Designing a minibinder against an Aminobacterium DUF4387 protein

A phenylalanine on one of the target's strands was the landmark of this site, with methionines and an isoleucine nearby and charged residues around them. The target was a DUF4387 domain-containing protein from Aminobacterium, and the binder was a helical design of 92 residues. All structures and effects on binding here came from computation, not from experiment.

Target sequence: MKTKNICDLARTVRSKNAGSFMITLEIIFSDRSIYEKVKQSGVVTQEAIARAYDVPTEKVLDFMFFDPGMGIKANIRRSIASGGPSETDVYGCQQYAPLFSLEVPWDE

Starting binder: PSPEKRARLERIRDSFGVLKNIAKGMLEEMEARGVTEGTAGRYSDINYLYQYLETGVNVLTDQMDVDFSDEQLDVLEEVIASIAKQLKQLKN

Predicted complex (target, then binder):
């Protein structure tokens, strides 16, 4: 079965610090048919994000599809404060990398 | 997109922002009074709408150069109206 990486299908894959212990993740599309195909594939779930980030599923909060605007959103609660000593990206902008493990079945 | 579609999309994003601020104010008022078992459901419903509205602002801001169809813009406006109605009901 052929797959495409989520980063090749999305317009934007990003992260942002949201307060001291939260990261917001967003996957944003520009093409309706691609968005619907990704959504209907079932690859992007609360559980899949939890696995990608190696956290319990309950740490993935506010997971939602923003269908009218072709976006996917989740928050992750962290045990280490955003921008703390172990953080190399003060704004959390590079913490989207685990999302690149998501592979979507793609017949073309 | 055309200048008219760009302006319409900007207005849509701004409307999400206005509703987002309203929802945030409602959450802050409830937090100040203390959320109880009797009000926890309403708080949760408002918080869901807040998160959805914040997502809308962020996603649409990223997509200002995307050429949405008129039908897609119509749907976005319908969502704004629906959420405004829901927030009004949750305020009472």
């Amino acid at each position: 079965m052929k797959t495409k990486n989520i980063c090749d299908l999305a317009r934007t894959v990003r992260s942002k610090n949201a307060g001291s212990f939260m990261i917001t993740l967003e996957i944003i599309f520009s093409d309706r048919s691609i968005y619907e195909k990704v959504k209907q594939s079932g690859v992007v779930t609360q559980e899949a994000i939890a696995r990608a980030y190696d956290v319990p599923t309950e740490k993935v909060l506010d997971f939602m599809f923003f269908d009218p605007g072709m976006g996917i959103k989740a928050n992750i609660r962290r045990s280490i404060a955003s921008g703390g000593p172990s953080e190399t990206d003060v704004y959390g902008c590079q913490q989207y990398a685990p999302l690149f493990s998501l592979e979507v079945p793609w017949d073309e | 997109p055309s200048p008219e579609k760009r302006a319409r999309l900007e207005r849509i994003r701004d409307s999400f922002g206005v509703l987002k601020n309203i929802a945030k104010g409602m959450l802050e008022e409830m937090e100040a009074r203390g959320v109880t078992e009797g009000t926890a459901g309403r708080y949760s419903d408002i918080n869901y709408l807040y998160q959805y509205l914040e997502t809308g602002v962020n996603v649409l801001t990223d997509q200002m150069d995307v050429d949405f169809s008129d039908e897609q813009l119509d749907v976005l406006e319908e969502v704004i109206a629906s959420i405004a109605k829901q927030l009004k009901q949750l305020k009472n």

The binder's second helix initially lay across the target's strands, with Y52, T55 and V59 against that phenylalanine, F66. Further along, binder D62 and D65 paired with target arginines, and the third helix rested on target P68. Edits always refer to binder positions.

1. F16H+Y52I+F68P scored far below the starting design, and the variant could not be placed reliably on the target. Binder F16 had touched target F66, Y52 had covered target M64 and F66, and F68 had rested on target M70. Replacing these aromatic side chains together probably removed too much nonpolar surface, so the start was kept.

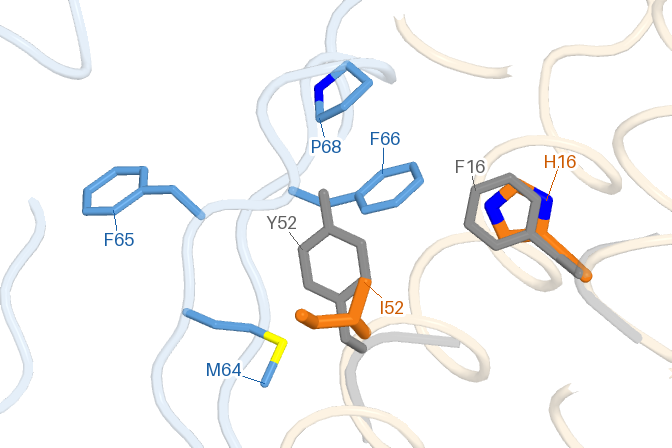
Y52I and F16H overlaid on the earlier pose near target M64 and F66, with old side chains gray, new ones orange and target residues blue. Only one of the repeated predictions is pictured each time, with dashes for its possible hydrogen bonds; some don't hold up in repeat predictions, and the text doesn't count them.

2. Q51N+G56A+N58S was predicted to improve binding and became the best design so far. Alanine's methyl group met target F66, which glycine had only grazed. S58 kept the hydrogen bonds to target R14 and E26 and added bonding to K16, while N51 bonded to target D62 instead of K73 and N75. A snugger fit and the new polar contacts were both plausible causes.

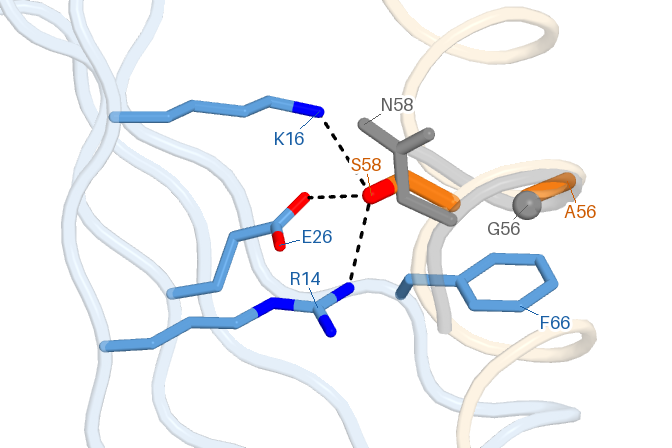
N58S and G56A with target R14, K16, E26 and F66.

3. With E37K+S58D+Q63N, the design was predicted to bind far worse, and the edits were dropped. D58 lost serine's hydrogen bonds and put a negative charge beside target E26, a likely repulsion. N63 kept the bonds to the backbone of target F29 and G69 and reached R11, but left I28. Binder D62 lost its salt bridge to R11. Position 37 made no lasting target contact with either side chain.

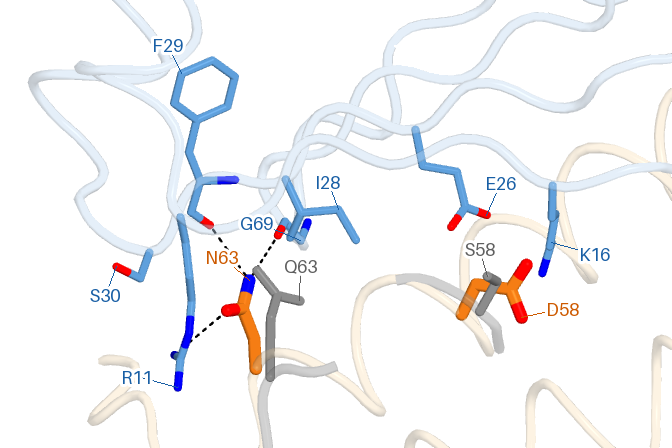
Q63N and S58D with target R11, K16, E26, I28, F29 and G69.

4. A56H+S58H+L60W+Q72A scored far below the best design so far and gave no dependable binding mode. Binder A56 and L60 had lain against target F66, S58 had bonded to target R14, K16 and E26, and Q72 had only brushed target R32. Putting bulky rings on this closely fitted helix may have crowded the interface.

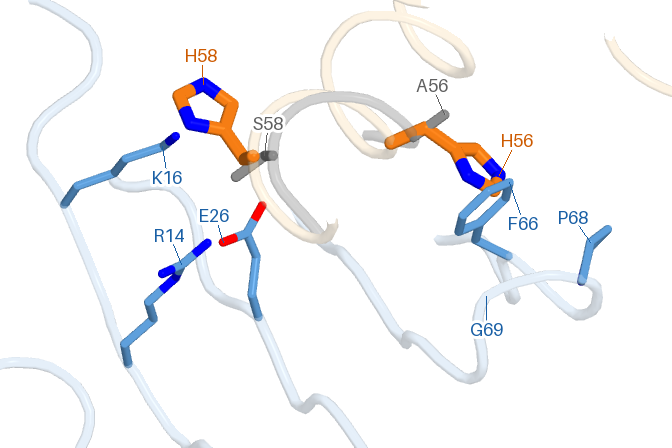
A56H and S58H overlaid on the earlier pose near target R14, K16, E26 and F66.

5. S58D+Q63N+D70L+Q72E was predicted to bind better, and all four edits were carried forward. E72 formed a salt bridge with target R32, which glutamine had scarcely reached. D58 was again near target E26, but now had a salt bridge to target K16. N63 bonded as in trial 3, and L70 made no steady target contact.

Since S58D+Q63N appeared in both trials, the opposite outcomes pointed to the accompanying edits. The R32 pairing was the most visible explanation, although indirect effects of D70L or of leaving out E37K could not be excluded.

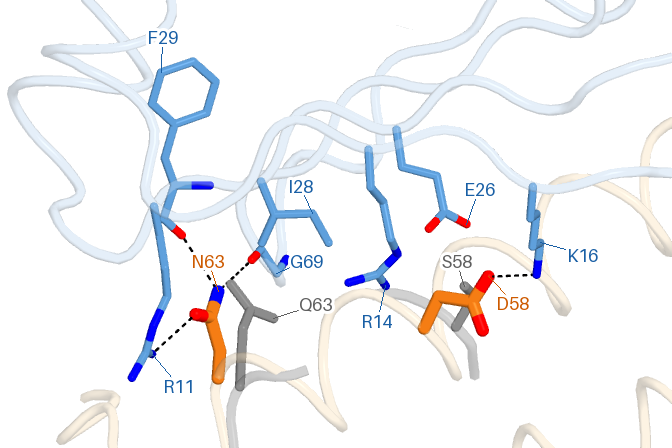
Q63N and S58D with target R11, R14, K16, E26, F29 and G69.

6. Y52F+F68Q+E72Y was predicted to impair binding severely. F52 still covered target M64 and F66 and also touched P68. Q68, however, kept only a faint contact with target M70, where phenylalanine had lain against G69 and M70. Y72 touched target G69 but gave up the R32 salt bridge. Those losses looked more important than the missing hydroxyl at 52.

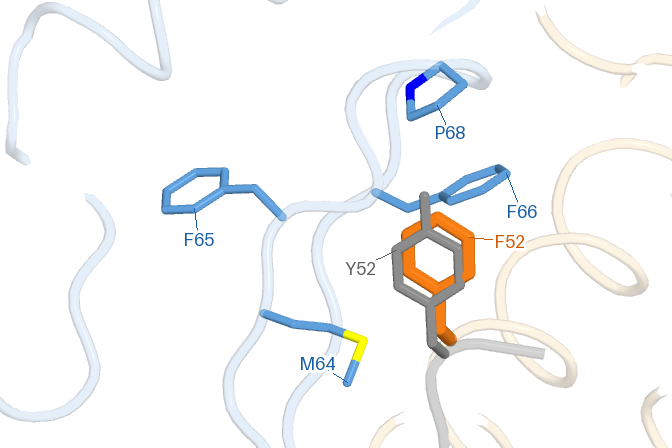
Y52F with target M64, F65, F66 and P68.

7. N47M+Y48F+L60F+D62E scored far below the best design so far, with no convincing placement on the target. Binder N47 had hydrogen-bonded to target D62, while Y48 and L60 had touched target M64 and F66, respectively. Binder D62 had engaged target R11, T12, R14 and I28. Glutamate kept the charge but may have been too long for that network, though the other edits could equally have contributed.

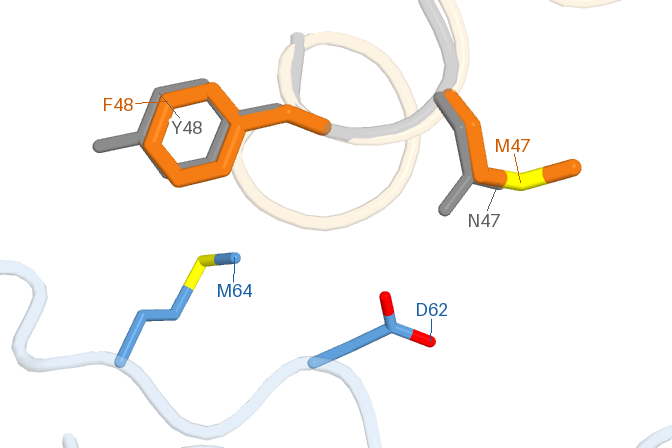
Y48F and N47M overlaid on the earlier pose near target D62 and M64.

8. For D58E+D62R+F68Y+V79A, predicted binding was far worse, and the binder shifted on the target. E58 lost the salt bridge to target K16, and R62 left the R11, T12 and R14 pocket, only skimming target N75. Y68 ended up against target M22 and R77, and A79 lost a marginal contact with target P68. A positive charge facing the target's arginines was a likely reason for the move.

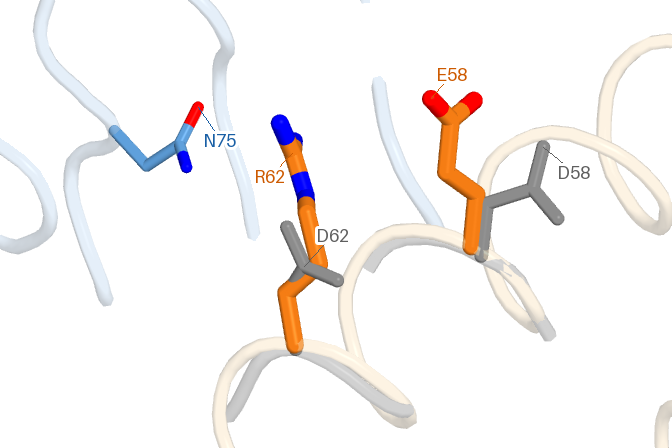
D62R and D58E near target N75, with the old binder overlaid on the new pose.

9. F16Y+A56T+V59D+N63Q was predicted to bind far worse, leaving the pose uncertain. Binder F16 and A56 had touched target F66, and N63 had bonded to target R11, F29 and G69. V59 had nestled among target I28, F66, G69 and G71. Burying a carboxylate in that nonpolar patch would be costly, making V59D the leading suspect.

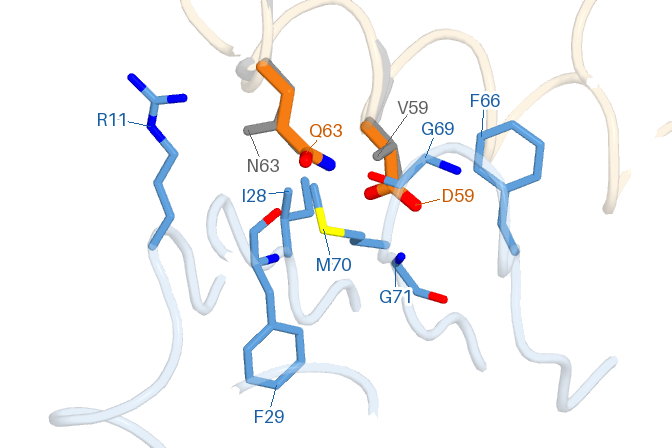
V59D and N63Q overlaid on the earlier pose near target R11, I28, F66, G69 and G71.

10. V59P+L60Y+L76R also scored far below the best design so far, and no reliable complex emerged. Binder V59 and L60 had contacted target F66, and L76 had rested on target P68. Proline lacks the backbone NH needed for helical hydrogen bonding and may have distorted the main binding helix. Tyrosine and arginine also brought bulk and polarity to nonpolar contacts.

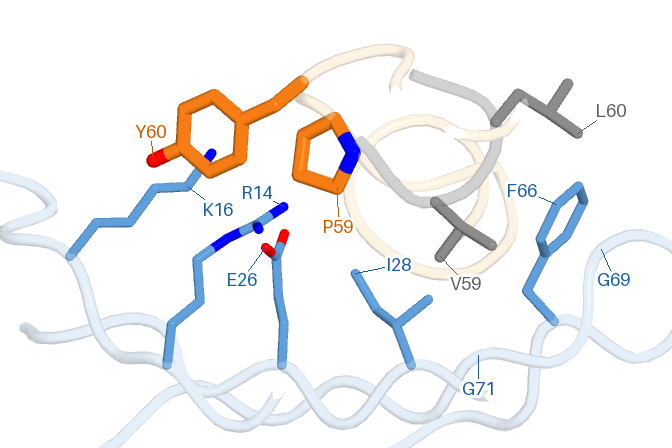
V59P and L60Y overlaid on the earlier pose near target I28, F66, G69 and G71.

11. N47D+Y52H+N63Q was predicted to impair binding. D47 replaced a hydrogen bond to target D62 with a close approach of like charges. H52 still touched target M64 but no longer reached F66. Q63 kept the backbone bonds to target F29 and G69 while trading R11 for I28. Repulsion and thinner coverage of F66 offered reasonable explanations.

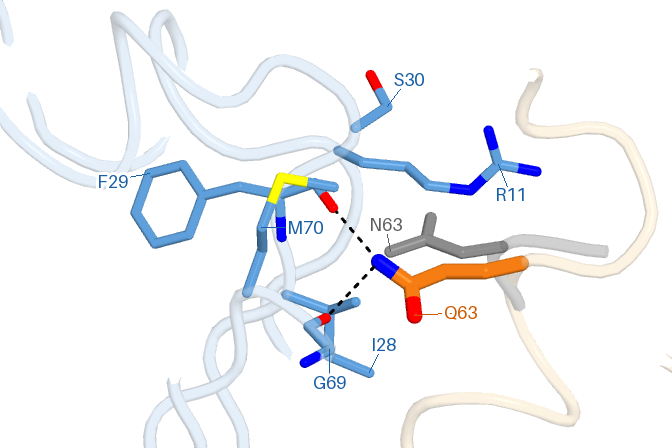
N63Q with target R11, I28, F29 and G69.

12. Y52E+A56I+D65N+V66A scored far below the best design so far, and its position on the target was unresolved. Glutamate put a charge where Y52 had covered target M64 and F66, and isoleucine added bulk where A56 had met F66. In the binder's loop, the edits removed the charge that had paired with target R11 and shortened the side chain against target S30. Any of these could have mattered.

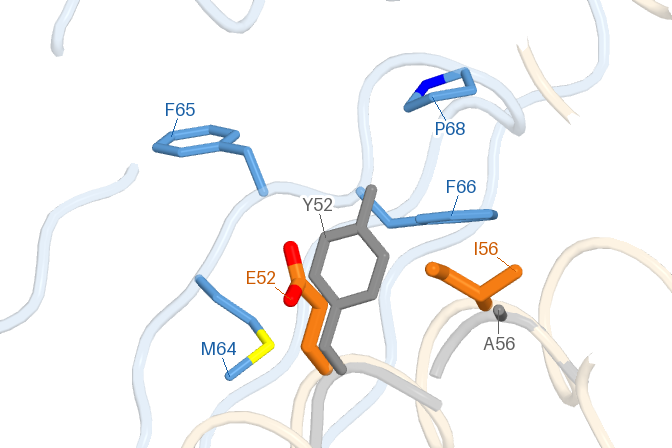
Y52E and A56I overlaid on the earlier pose near target M64 and F66.

13. G41A+N51Q+A56G scored about level with the best design so far and was not adopted. Position 41 stayed clear of the target. Q51 made the same contacts that N51 had by then, with target D62, M64, K73 and N75, while G56 only grazed target F66. Undoing two edits from trial 2 at so little cost suggested that neither was essential in this background.

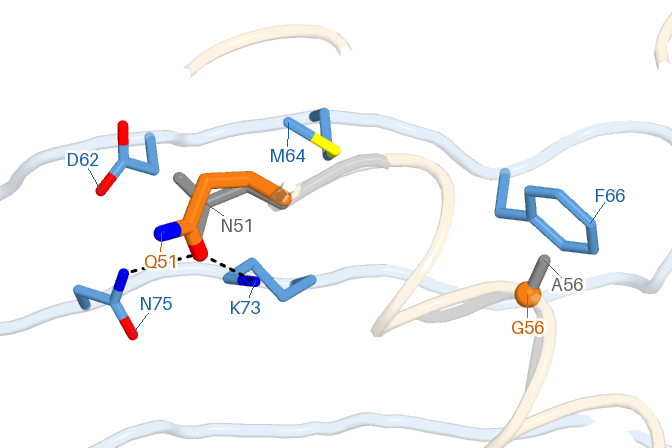
N51Q and A56G with target D62, M64, F66, K73 and N75.

14. F16M+N51Y+T55Y+D65W was predicted to impair binding heavily and yielded no trustworthy pose. Binder N51 had bonded to target K73 and N75, and T55 had fitted against target F66 and K73, so tyrosines may have been too large for both. The edits also replaced the F16 ring that had touched target F66 and removed the D65 carboxylate that had paired with target R11.

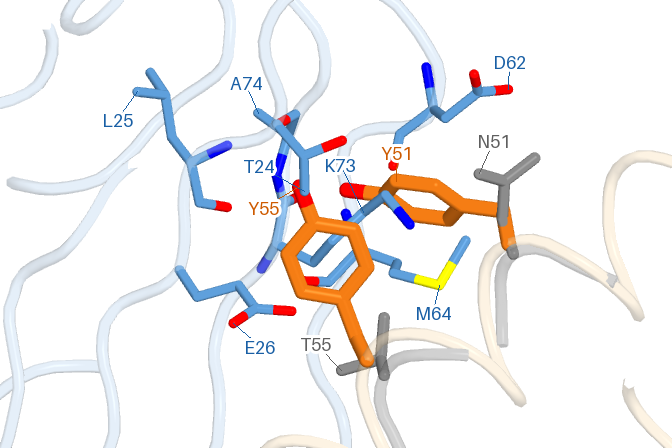
T55Y and N51Y overlaid on the earlier pose near target E26, D62, M64 and K73.

15. Far below the best design so far was where N51W+Y52F+N63E+L76I scored, again without a credible docked position. Tryptophan was probably too bulky for the spot beside target K73 and N75. Glutamate, unlike N63, had no side-chain donor for the backbone carbonyls of target F29 and G69. The changes against target F66 and P68 were more conservative, though their effects were not separated.

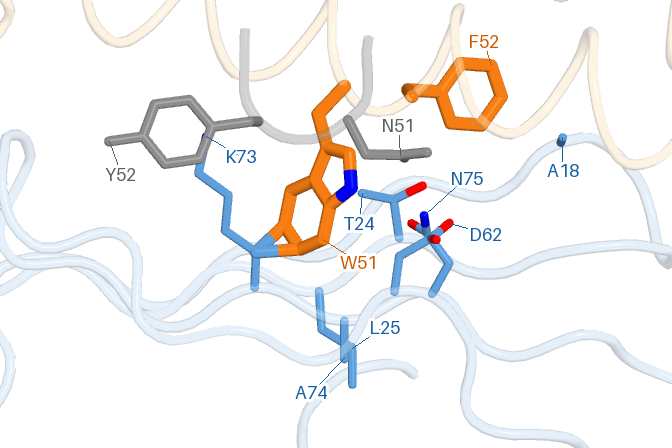
N51W and Y52F with target D62, K73 and N75.

16. E54I+N63Q+V66S+L76V was predicted to bind far worse. I54 lost glutamate's salt bridges to target K16 and K73, and binder N51 lost its hydrogen bonds to K73 and N75. Elsewhere, Q63 kept its bonding partners and touched target I28, S66 traded target S30 for a bond to R11, and V76 still met target P68. Losing the charge between the lysines seemed the likeliest cause.

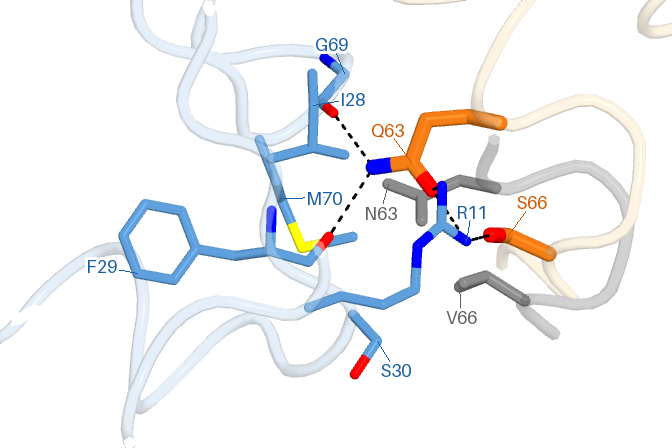
N63Q and V66S with target R11, I28, F29, S30 and G69.

17. Y52V+N63Y+V75Y scored far below the best design so far, with no well-defined complex. Valine offered less surface than Y52 had presented to target M64 and F66. Tyrosines replaced the compact N63, which had bonded to target R11, F29 and G69, and V75, which had touched target P68. Lost coverage and crowding may both have contributed.

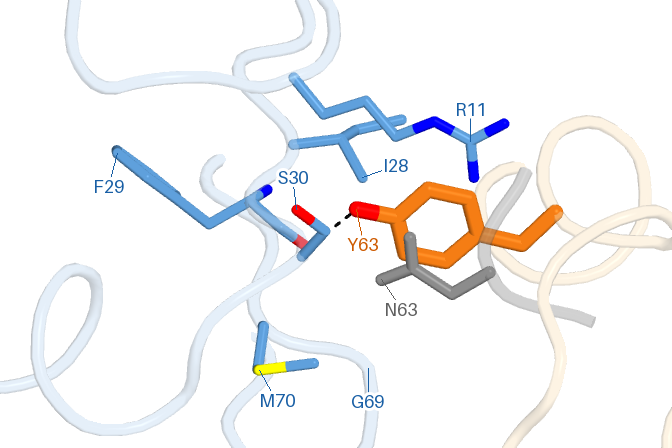
N63Y overlaid on the earlier pose near target R11, I28, F29 and G69.

The best design overall came from trial 5. It carried Q51N+G56A+N58D+Q63N+D70L+Q72E relative to the start, was predicted to bind far better, and had a confidently modelled interface.

Final binder: PSPEKRARLERIRDSFGVLKNIAKGMLEEMEARGVTEGTAGRYSDINYLYNYLETAVDVLTDNMDVDFSLEELDVLEEVIASIAKQLKQLKN

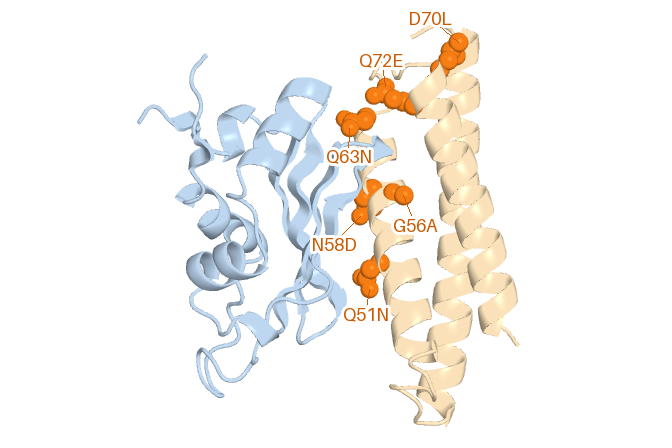
The final complex, with the target pale blue, the binder pale orange and side chains that differ from the start as orange spheres.

The predictions favored a close-fitting, largely nonpolar cover for target F66, M64 and I28: aromatic rings at binder 16, 48 and 52, compact residues at 55, 56 and 59, and leucine at 60. Binder F68 extended it over target M70, and V75 and L76 over target P68.

Around that core, they favored acids facing the target's basic residues: binder E54 with K16 and K73, D58 with K16, D62 with R14, D65 with R11, and E72 with R32. Neutral amides suited binder 47, 51 and 63, with asparagine or glutamine both accommodated at 51.

Because edits came in groups, these preferences were inferences. The predictions argued against large rings at binder 51, 55, 56 and 63, charge or proline in the nonpolar core, a positive residue at binder 62, and acids beside target D62 or E26 without a compensating positive partner.